# Substitutions in a minibinder against a rhodanese domain-containing protein

The target was a rhodanese domain-containing protein from Bacilli.

Target sequence: MKEITAREVQERLEAGKLLNLIDVREQEEVAEAHIEGIIHIPLSELQDRIGVLDKNKEYILVCRSSARSGNAASYLESIGFQATNMVGGMLVWKGKTVKNF

Starting binder sequence: DERAEMERELQSFVDFLKNQDRPLSPEEQARAMRRFLEHMARYQPELLANNIEAMKEFFKRHGMSEEALRAFDEFMR

Structure prediction before any mutation:
Amino acid sequence: MKEITAREVQERLEAGKLLNLIDVREQEEVAEAHIEGIIHIPLSELQDRIGVLDKNKEYILVCRSSARSGNAASYLESIGFQATNMVGGMLVWKGKTVKNF
Amino acid sequence: DERAEMERELQSFVDFLKNQDRPLSPEEQARAMRRFLEHMARYQPELLANNIEAMKEFFKRHGMSEEALRAFDEFMR
């Protein structure tokens, strides 16, 4: 399973790169603080909302500690998506965050 | 609080495993459990350590396979 550090994600965003981030946390967690521009899909809804995702895009999966997003990334890979887990998740995130999603 | 946060994570994970279009085999559930616990141990070690028994009871109550529960026990040894 592909992994990326939170520092590398932060550096890419600050450099102006377009990234497709999926935050799989619950709404309450995202509302408190999240990376601007995320696609919010709670982990339990992922398989129901697969149709909004594009197999030609690479997705970076985000959650609190990467435990949930690791399983999300593994699932997406098993059905043909390009998925990368941001290890350590929001617990180790040092970039900007926004509130109220 | 720590307990409410833990329960949200556990419920989200269990719901994910149960709502798959292709049901996970007992062995796939065990692999998912190990992955989940490895990341929790690495990034939330105190949450895991303080709630081992409660987490196991949660997973047991929500019908995780014997293989997944065995993987849990082996991880905590």
């Amino acid at each position: 399973m592909k992994e990326i550090t939170a520092r590398e994600v932060q550096e890419r965003l600050e450099a102006g790169k377009l990234l497709n981030l999926i935050d799989v946390r619950e709404q309450e967690e995202v509302a408190e603080a999240h990376i601007e521009g995320i696609i919010h899909i709670p982990l339990s809804e992922l398989q129901d909302r697969i149709g909004v995702l594009d197999k030609n895009k690479e997705y970076i999966l985000v959650c609190r500690s990467s435990a949930r997003s690791g399983n999300a990334a593994s699932y997406l890979e098993s059905i043909g998506f390009q998925a990368t887990n941001m290890v350590g998740g929001m617990l180790v995130w040092k970039g900007k965050t926004v509130k109220n999603f | 609080d720590e307990r409410a946060e833990m329960e949200r994570e556990l419920q989200s994970f269990v719901d994910f495993l149960k709502n798959q279009d292709r049901p996970l085999s007992p062995e796939e559930q065990a692999r998912a459990m190990r992955r989940f616990l490895e990341h929790m141990a690495r990034y939330q070690p105190e949450l895991l350590a303080n709630n081992i028994e409660a987490m196991k009871e949660f997973f047991k109550r929500h019908g995780m396979s014997e293989e997944a529960l065995r993987a849990f026990d082996e991880f905590m040894r």

All structures and binding effects described here were computed rather than measured.

## The first helix and the contacts around target Arg64

In round 1, the R8H form of the binder was predicted to grip the target less tightly than the starting sequence. Arg8, in the binder's first helix, had rested against target Glu26, whereas the variant could not be placed reliably. Histidine is shorter and mostly neutral, so it probably suited this acidic neighbour less well.

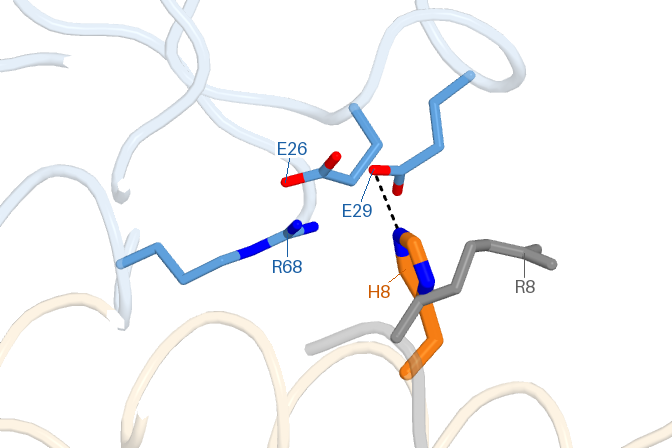
R8H beside target Glu26, Glu29 and Arg68, with the old side chain in gray, the new one in orange and target residues in blue. In every panel, a dashed line is a polar contact in that particular model; the text goes by what most predictions agree on, which may be fewer bonds.

In round 2, the E9D/H39Q variant was expected to bind about as well as the parent sequence, which was retained. Binder Asp9 kept the salt bridge to target Arg68 and added one to Arg64, but lay near the like charge of target Glu29, effects that may have cancelled. In the second helix, binder Gln39 reproduced the histidine's contacts with target Ser66 and Ala67.

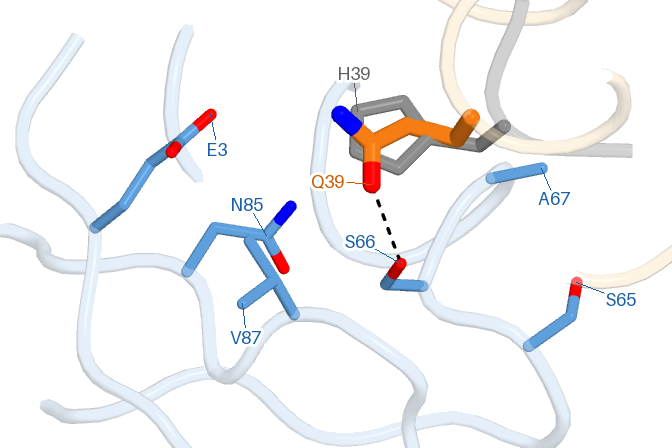
H39Q near target Ser65, Ser66 and Ala67.

With Q44D in place in round 3, the target was predicted to be engaged far better than by the parent sequence. Binder Gln44, in the loop after the second helix, had hydrogen-bonded to target Ser65. Aspartate instead formed a salt bridge with target Arg64 while staying against Leu91, and this charge pairing probably explained the gain. Q44D was carried forward.

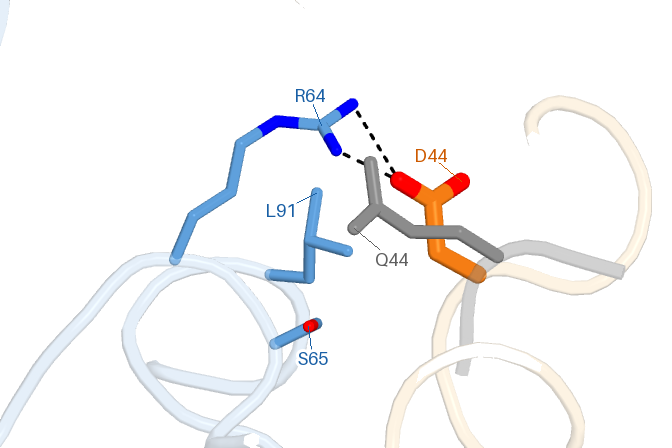
Q44D with target Arg64, Ser65 and Leu91.

With E5W/S12L in round 4, the computed affinity fell sharply. In the parent sequence, binder Glu5 formed a salt bridge with target Arg64, and binder Ser12 hydrogen-bonded to target Glu26. Neither hydrophobic replacement was suited to the same role, and no dependable binding geometry emerged, although the two effects could not be separated.

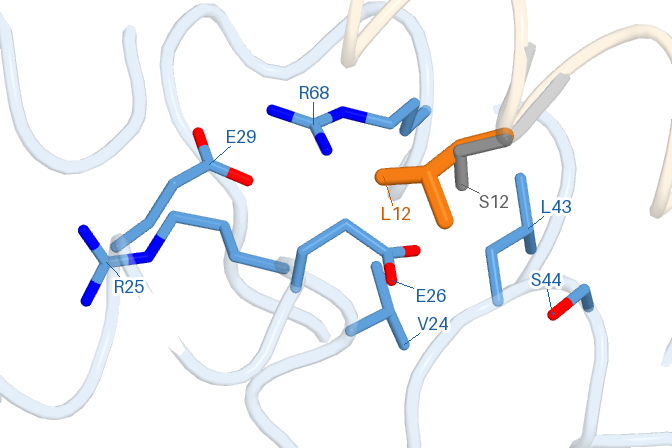
S12L, with the variant laid onto the parent's pose, near target Glu26, Leu43 and Arg68.

In round 5, F13W was predicted to weaken binding greatly. Phe13, in the binder's first helix, had lain against target Asn71. Tryptophan kept that contact, added a hydrogen bond to it and reached target Leu43, but the backbone of binder Ala32 lost its own hydrogen bond to Asn71. The larger ring may have disturbed how the helices sat around this target residue.

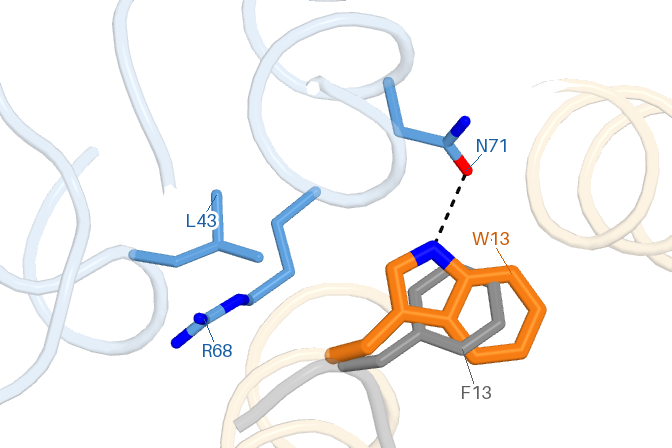
F13W with target Leu43, Arg68 and Asn71.

For round 6, modelling estimated that E5R/S12K greatly diminished binding. The variant had no reliable placement on the target. Arginine put a positive charge where binder Glu5 had paired with target Arg64, and lysine put a long chain where binder Ser12 had bonded to target Glu26. Repulsion, crowding or both could have been responsible.

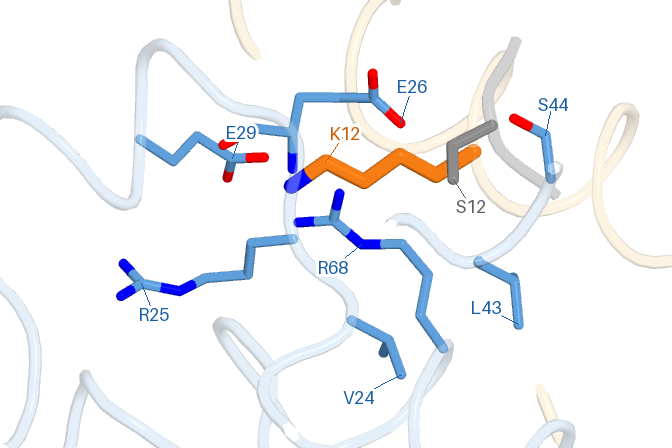
S12K, with the variant laid onto the parent's pose, near target Glu26, Glu29 and Arg68.

## The loops and the contacts around target Ser66

In round 7, the L47Q form was predicted to grip the target about as tightly as the parent sequence and was not adopted. Leucine and glutamine at this position in the binder's third helix both only grazed target Arg64, consistent with a peripheral site.

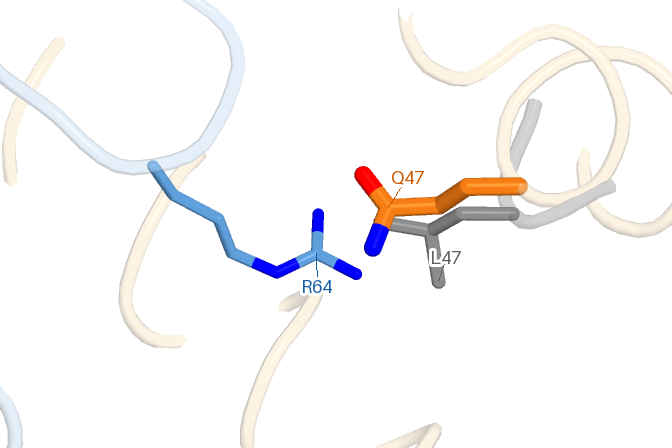
L47Q beside target Arg64.

In round 8, the D21G/Y43D variant was expected to bind more avidly than the parent sequence. Glycine removed a binder loop charge that had sat near target Asp48, and its backbone hydrogen-bonded to target Gln47. Nearby, binder Asn19 gained hydrogen bonds to target Asp48 and the Ser44 backbone.

At the end of the binder's second helix, Tyr43 had rested on target Ser65, Val87 and Gly88. Aspartate gave up the Val87 contact but hydrogen-bonded to target Ser66 and the Gly88 backbone. Relief of repulsion and the new polar contacts could each have helped, and both substitutions were carried forward.

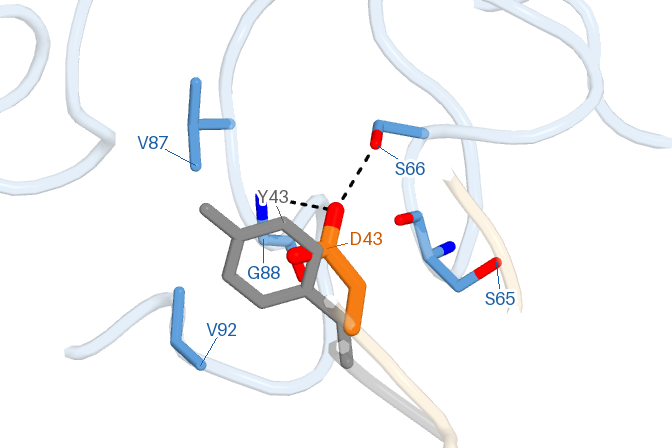
Y43D with target Ser65, Ser66, Val87 and Gly88.

With F16G/H39N in place in round 9, modelled engagement was far worse than for the parent sequence, and the binder's position became uncertain. Binder Phe16 had nestled against target Leu43, Asn71 and Tyr75, and binder His39 against target Ser66 and Ala67. Glycine removed the aromatic packing and may have destabilized the first helix, though the asparagine could also have contributed.

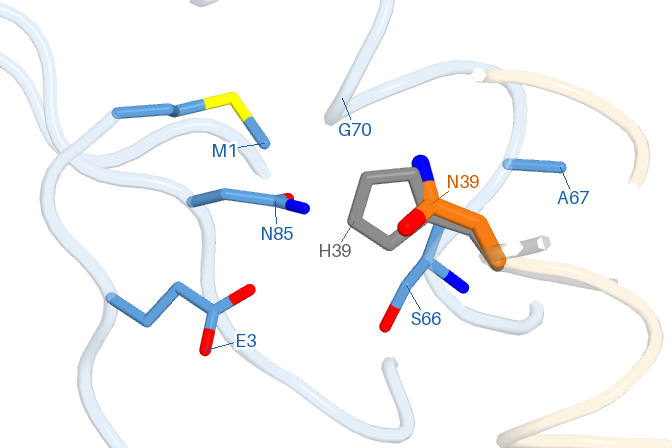
H39N near target Ser66, Ala67 and Asn85.

With S12I/R35L in round 10, the predicted affinity dropped steeply. Binder Ile12 touched target Glu26, Leu43 and Arg68 but lacked the serine's hydrogen bond to Glu26. In the second helix, binder Leu35 lay against target Met1, Gly70 and Asn71 without the arginine's hydrogen bonds to Asn71 and Ser74. Nonpolar contact apparently failed to replace polar bonding at one or both sites.

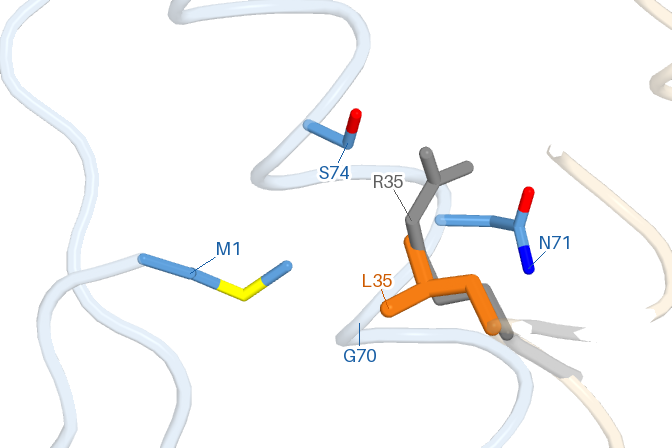
R35L with target Met1, Gly70, Asn71 and Ser74.

In round 11, S12K/D43Y was expected to weaken binding severely. It removed the side chains that had hydrogen-bonded to target Glu26, Ser66 and Gly88, and no convincing complex was obtained. Earlier designs had accommodated binder Tyr43, which cast suspicion on the lysine without isolating its effect.

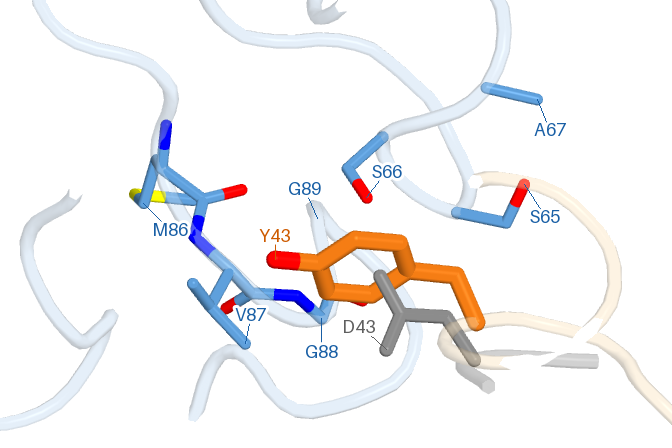
D43Y, with the variant laid onto the parent's pose, near target Ser65, Ser66 and Gly88.

For round 12, modelling estimated that R42F left binding essentially unchanged, and the parent sequence was kept. Arg42, in the binder's second helix, had formed a salt bridge with target Glu3, hydrogen-bonded to Ser66 and touched Val87, whereas phenylalanine made no persistent contact. Either those interactions were worth little or a new hydrogen bond from binder His39 to target Asn85 may have compensated.

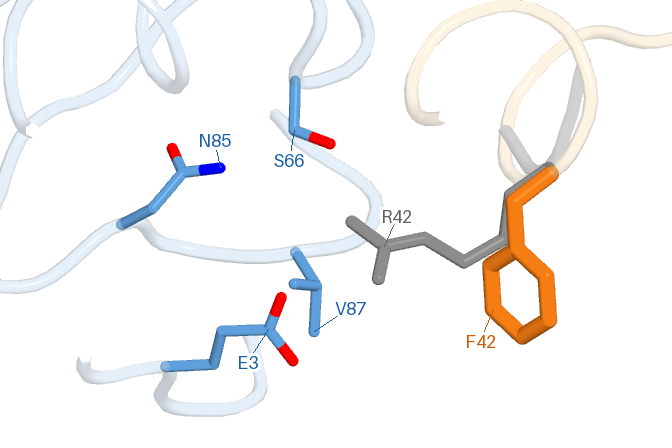
R42F near target Glu3, Ser66, Asn85 and Val87.

In round 13, the Q20T/D43Q form was predicted to grip the target far less tightly. Binder Gln20 had lain against target Tyr75 and made a backbone hydrogen bond to target Gln47, which threonine merely brushed. Binder Gln43 still touched target Ser65 and Gly88 but lacked the aspartate's hydrogen bonds. Losses in either region could have accounted for the decline.

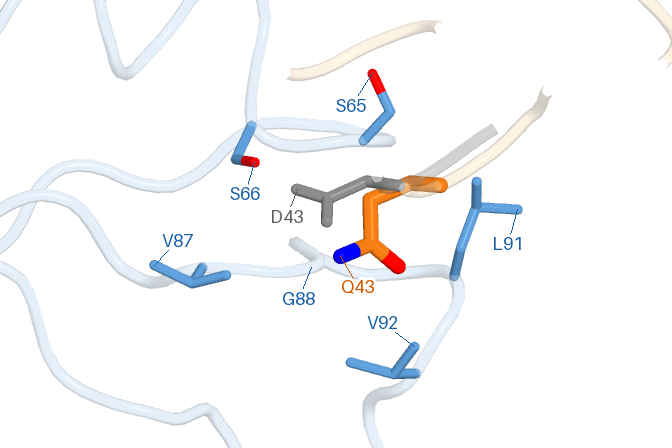
D43Q with target Ser65, Ser66 and Gly88.

In round 14, the H39Q variant was expected to bind less avidly than the parent sequence. Glutamine rested on target Ser66 and Ala67 just as histidine had, so the local contacts did not explain the result. The substitution had seemed harmless alongside E9D in an earlier parent, suggesting a dependence on context.

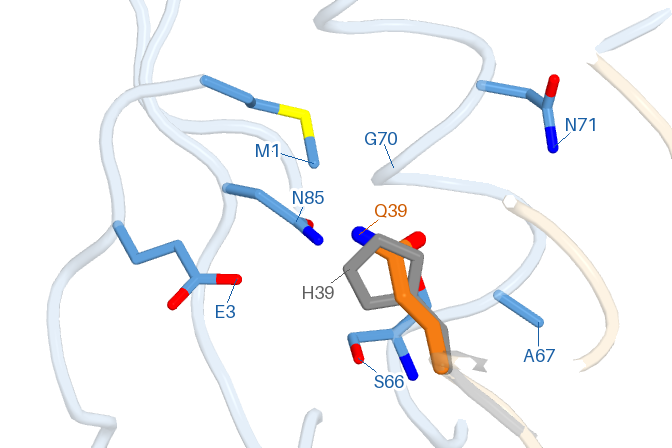
H39Q near target Ser66, Ala67 and Asn85.

With N19D in place in round 15, the target was predicted to be engaged less well. Binder Asn19 had hydrogen-bonded to target Asp48 and the Ser44 backbone. Aspartate lost these bonds, settled against target Gln47 and brought a negative charge close to Asp48. This loop position appeared to need a neutral hydrogen-bond donor.

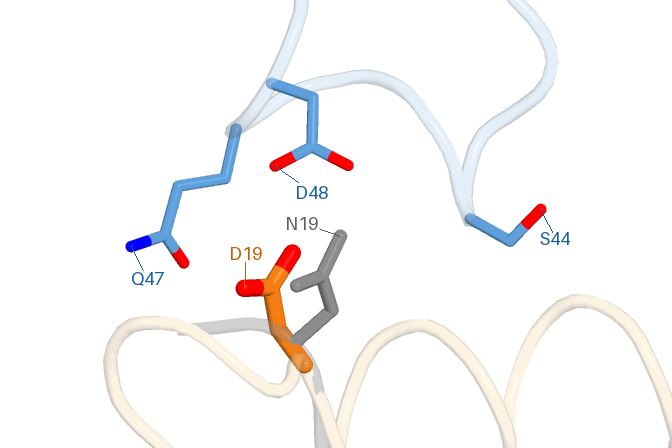
N19D with target Ser44, Gln47 and Asp48.

With H39S in round 16, the computed affinity stayed about where it was, and the parent sequence was retained. Serine kept the contact with target Ala67 but not that with Ser66. The histidine ring thus seemed dispensable, even though glutamine had been a poorer replacement in the same parent.

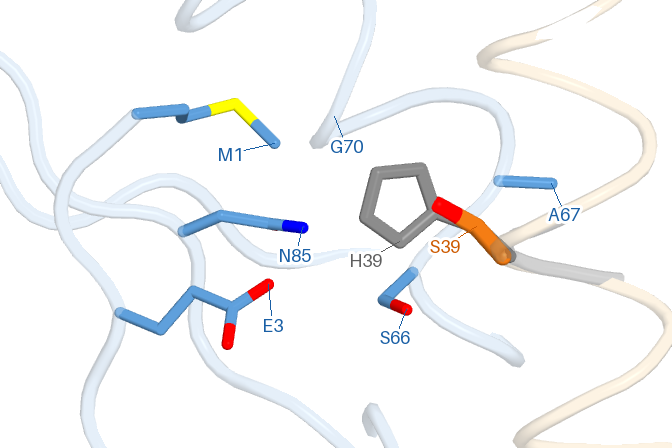
H39S near target Ser66, Ala67 and Gly70.

## The third helix and the charged contacts

In round 17, I52A was predicted to strengthen binding. Neither residue at this position in the binder's third helix made lasting contact with the target. Elsewhere, binder Glu5 lost its salt bridge to target Arg64, and binder Arg8 its contact with target Glu28. The contacts did not explain the gain, which might have reflected altered packing within the binder. I52A was carried forward.

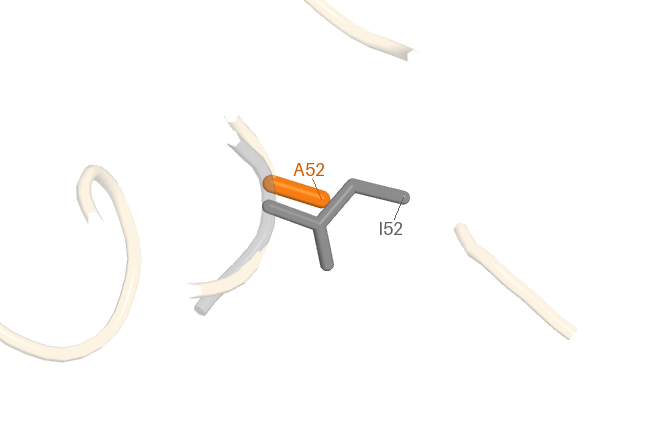
I52A, with no target residue close enough to be drawn.

For round 18, modelling estimated that R42W/L47Q diminished binding. Tryptophan gave up the contacts of binder Arg42 with target Glu3, Ser66 and Val87, while binder Gln47 only skimmed target Arg64, as leucine had. Since R42F and L47Q had each been tolerated in earlier parents, the indole's bulk, the combination or the changed background may have been responsible.

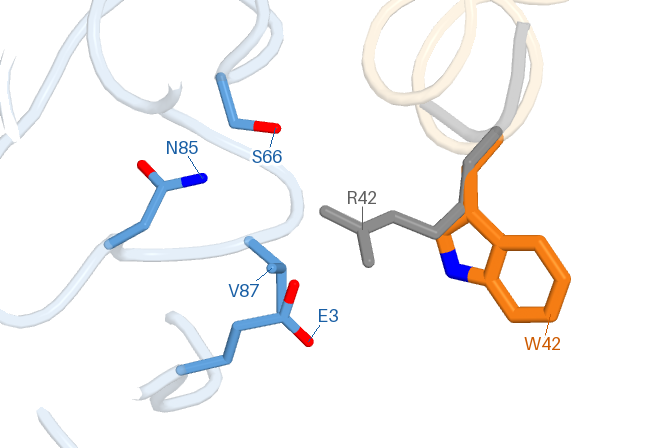
R42W near target Glu3, Ser66, Asn85 and Val87.

In round 19, the E9R/D43Y form was predicted to grip the target far less tightly. Binder Glu9 had formed salt bridges with target Arg64 and Arg68, and binder Asp43 had hydrogen-bonded to target Ser66 and Gly88. The variant sat differently, with its Arg9 against target Ser78 and its Tyr43 against target Ile50, Lys55 and Phe81. Charge reversal and lost hydrogen bonds may together have disfavored the original site.

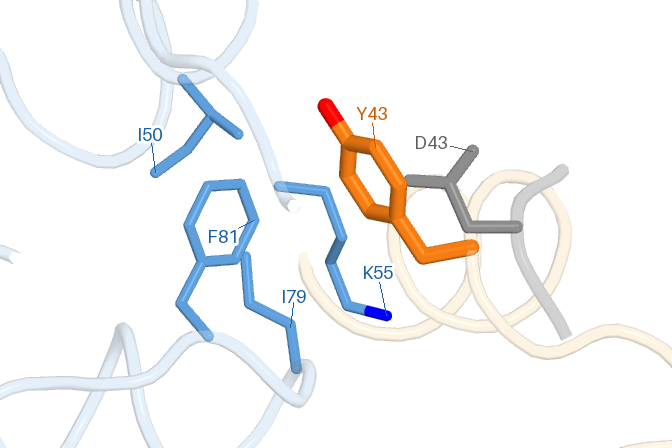
D43Y, with the parent binder laid onto the variant's pose, near target Ile50, Lys55 and Phe81.

## The interface as a whole

The best design was that of round 17. It carried D21G/Y43D/Q44D/I52A and was predicted to bind far better than the starting sequence, with a confidently modelled interface.

Final binder sequence: DERAEMERELQSFVDFLKNQGRPLSPEEQARAMRRFLEHMARDDPELLANNAEAMKEFFKRHGMSEEALRAFDEFMR

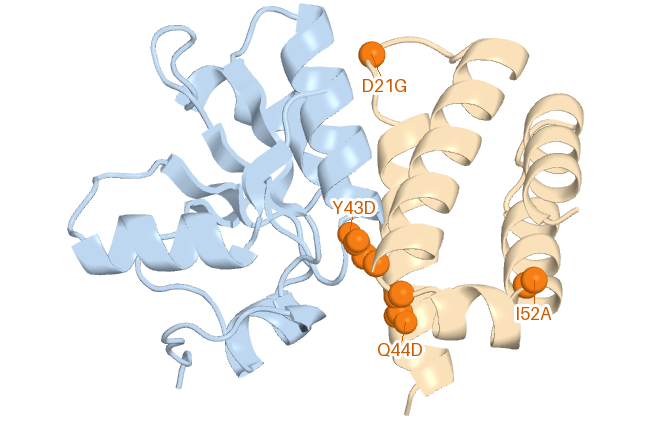
The whole final complex, with the target in pale blue, the binder in pale orange and the side chains that differ from the start as orange spheres.

The predictions favored acidic binder residues facing the target's basic patch, with Asp44 paired to target Arg64 and Glu9 to target Arg64 and Arg68. Binder Asp44 had the clearest support, having given a large gain alone. Beside it, a short hydrogen-bond acceptor, Asp43, appeared to suit target Ser66 and the Gly88 backbone, although it was only ever changed in combination.

Along the binder's helices, the predictions favored Arg8 against target Glu26 and phenylalanine over tryptophan at position 13. Paired substitutions also suggested keeping a small polar Ser12 at target Glu26, an aromatic Phe16 against target Leu43 and Tyr75, and a hydrogen-bonding Arg35 at target Asn71 and Ser74. Facing target Gln47 and Asp48, the preferred binder loop was neutral, comprising Asn19, Gln20 and Gly21. Away from the interface, alanine was preferred to isoleucine at binder position 52, while positions 39, 42 and 47 tolerated some substitutions without benefit.

The features to avoid, as far as these predictions could separate them, were negative charge near target Asp48, positive charge facing target Arg64 and Arg68, added bulk at binder positions 12 and 13, loss of the ring at binder position 16, and hydrophobic replacement of the hydrogen-bonding side chains at binder positions 12, 35 and 43.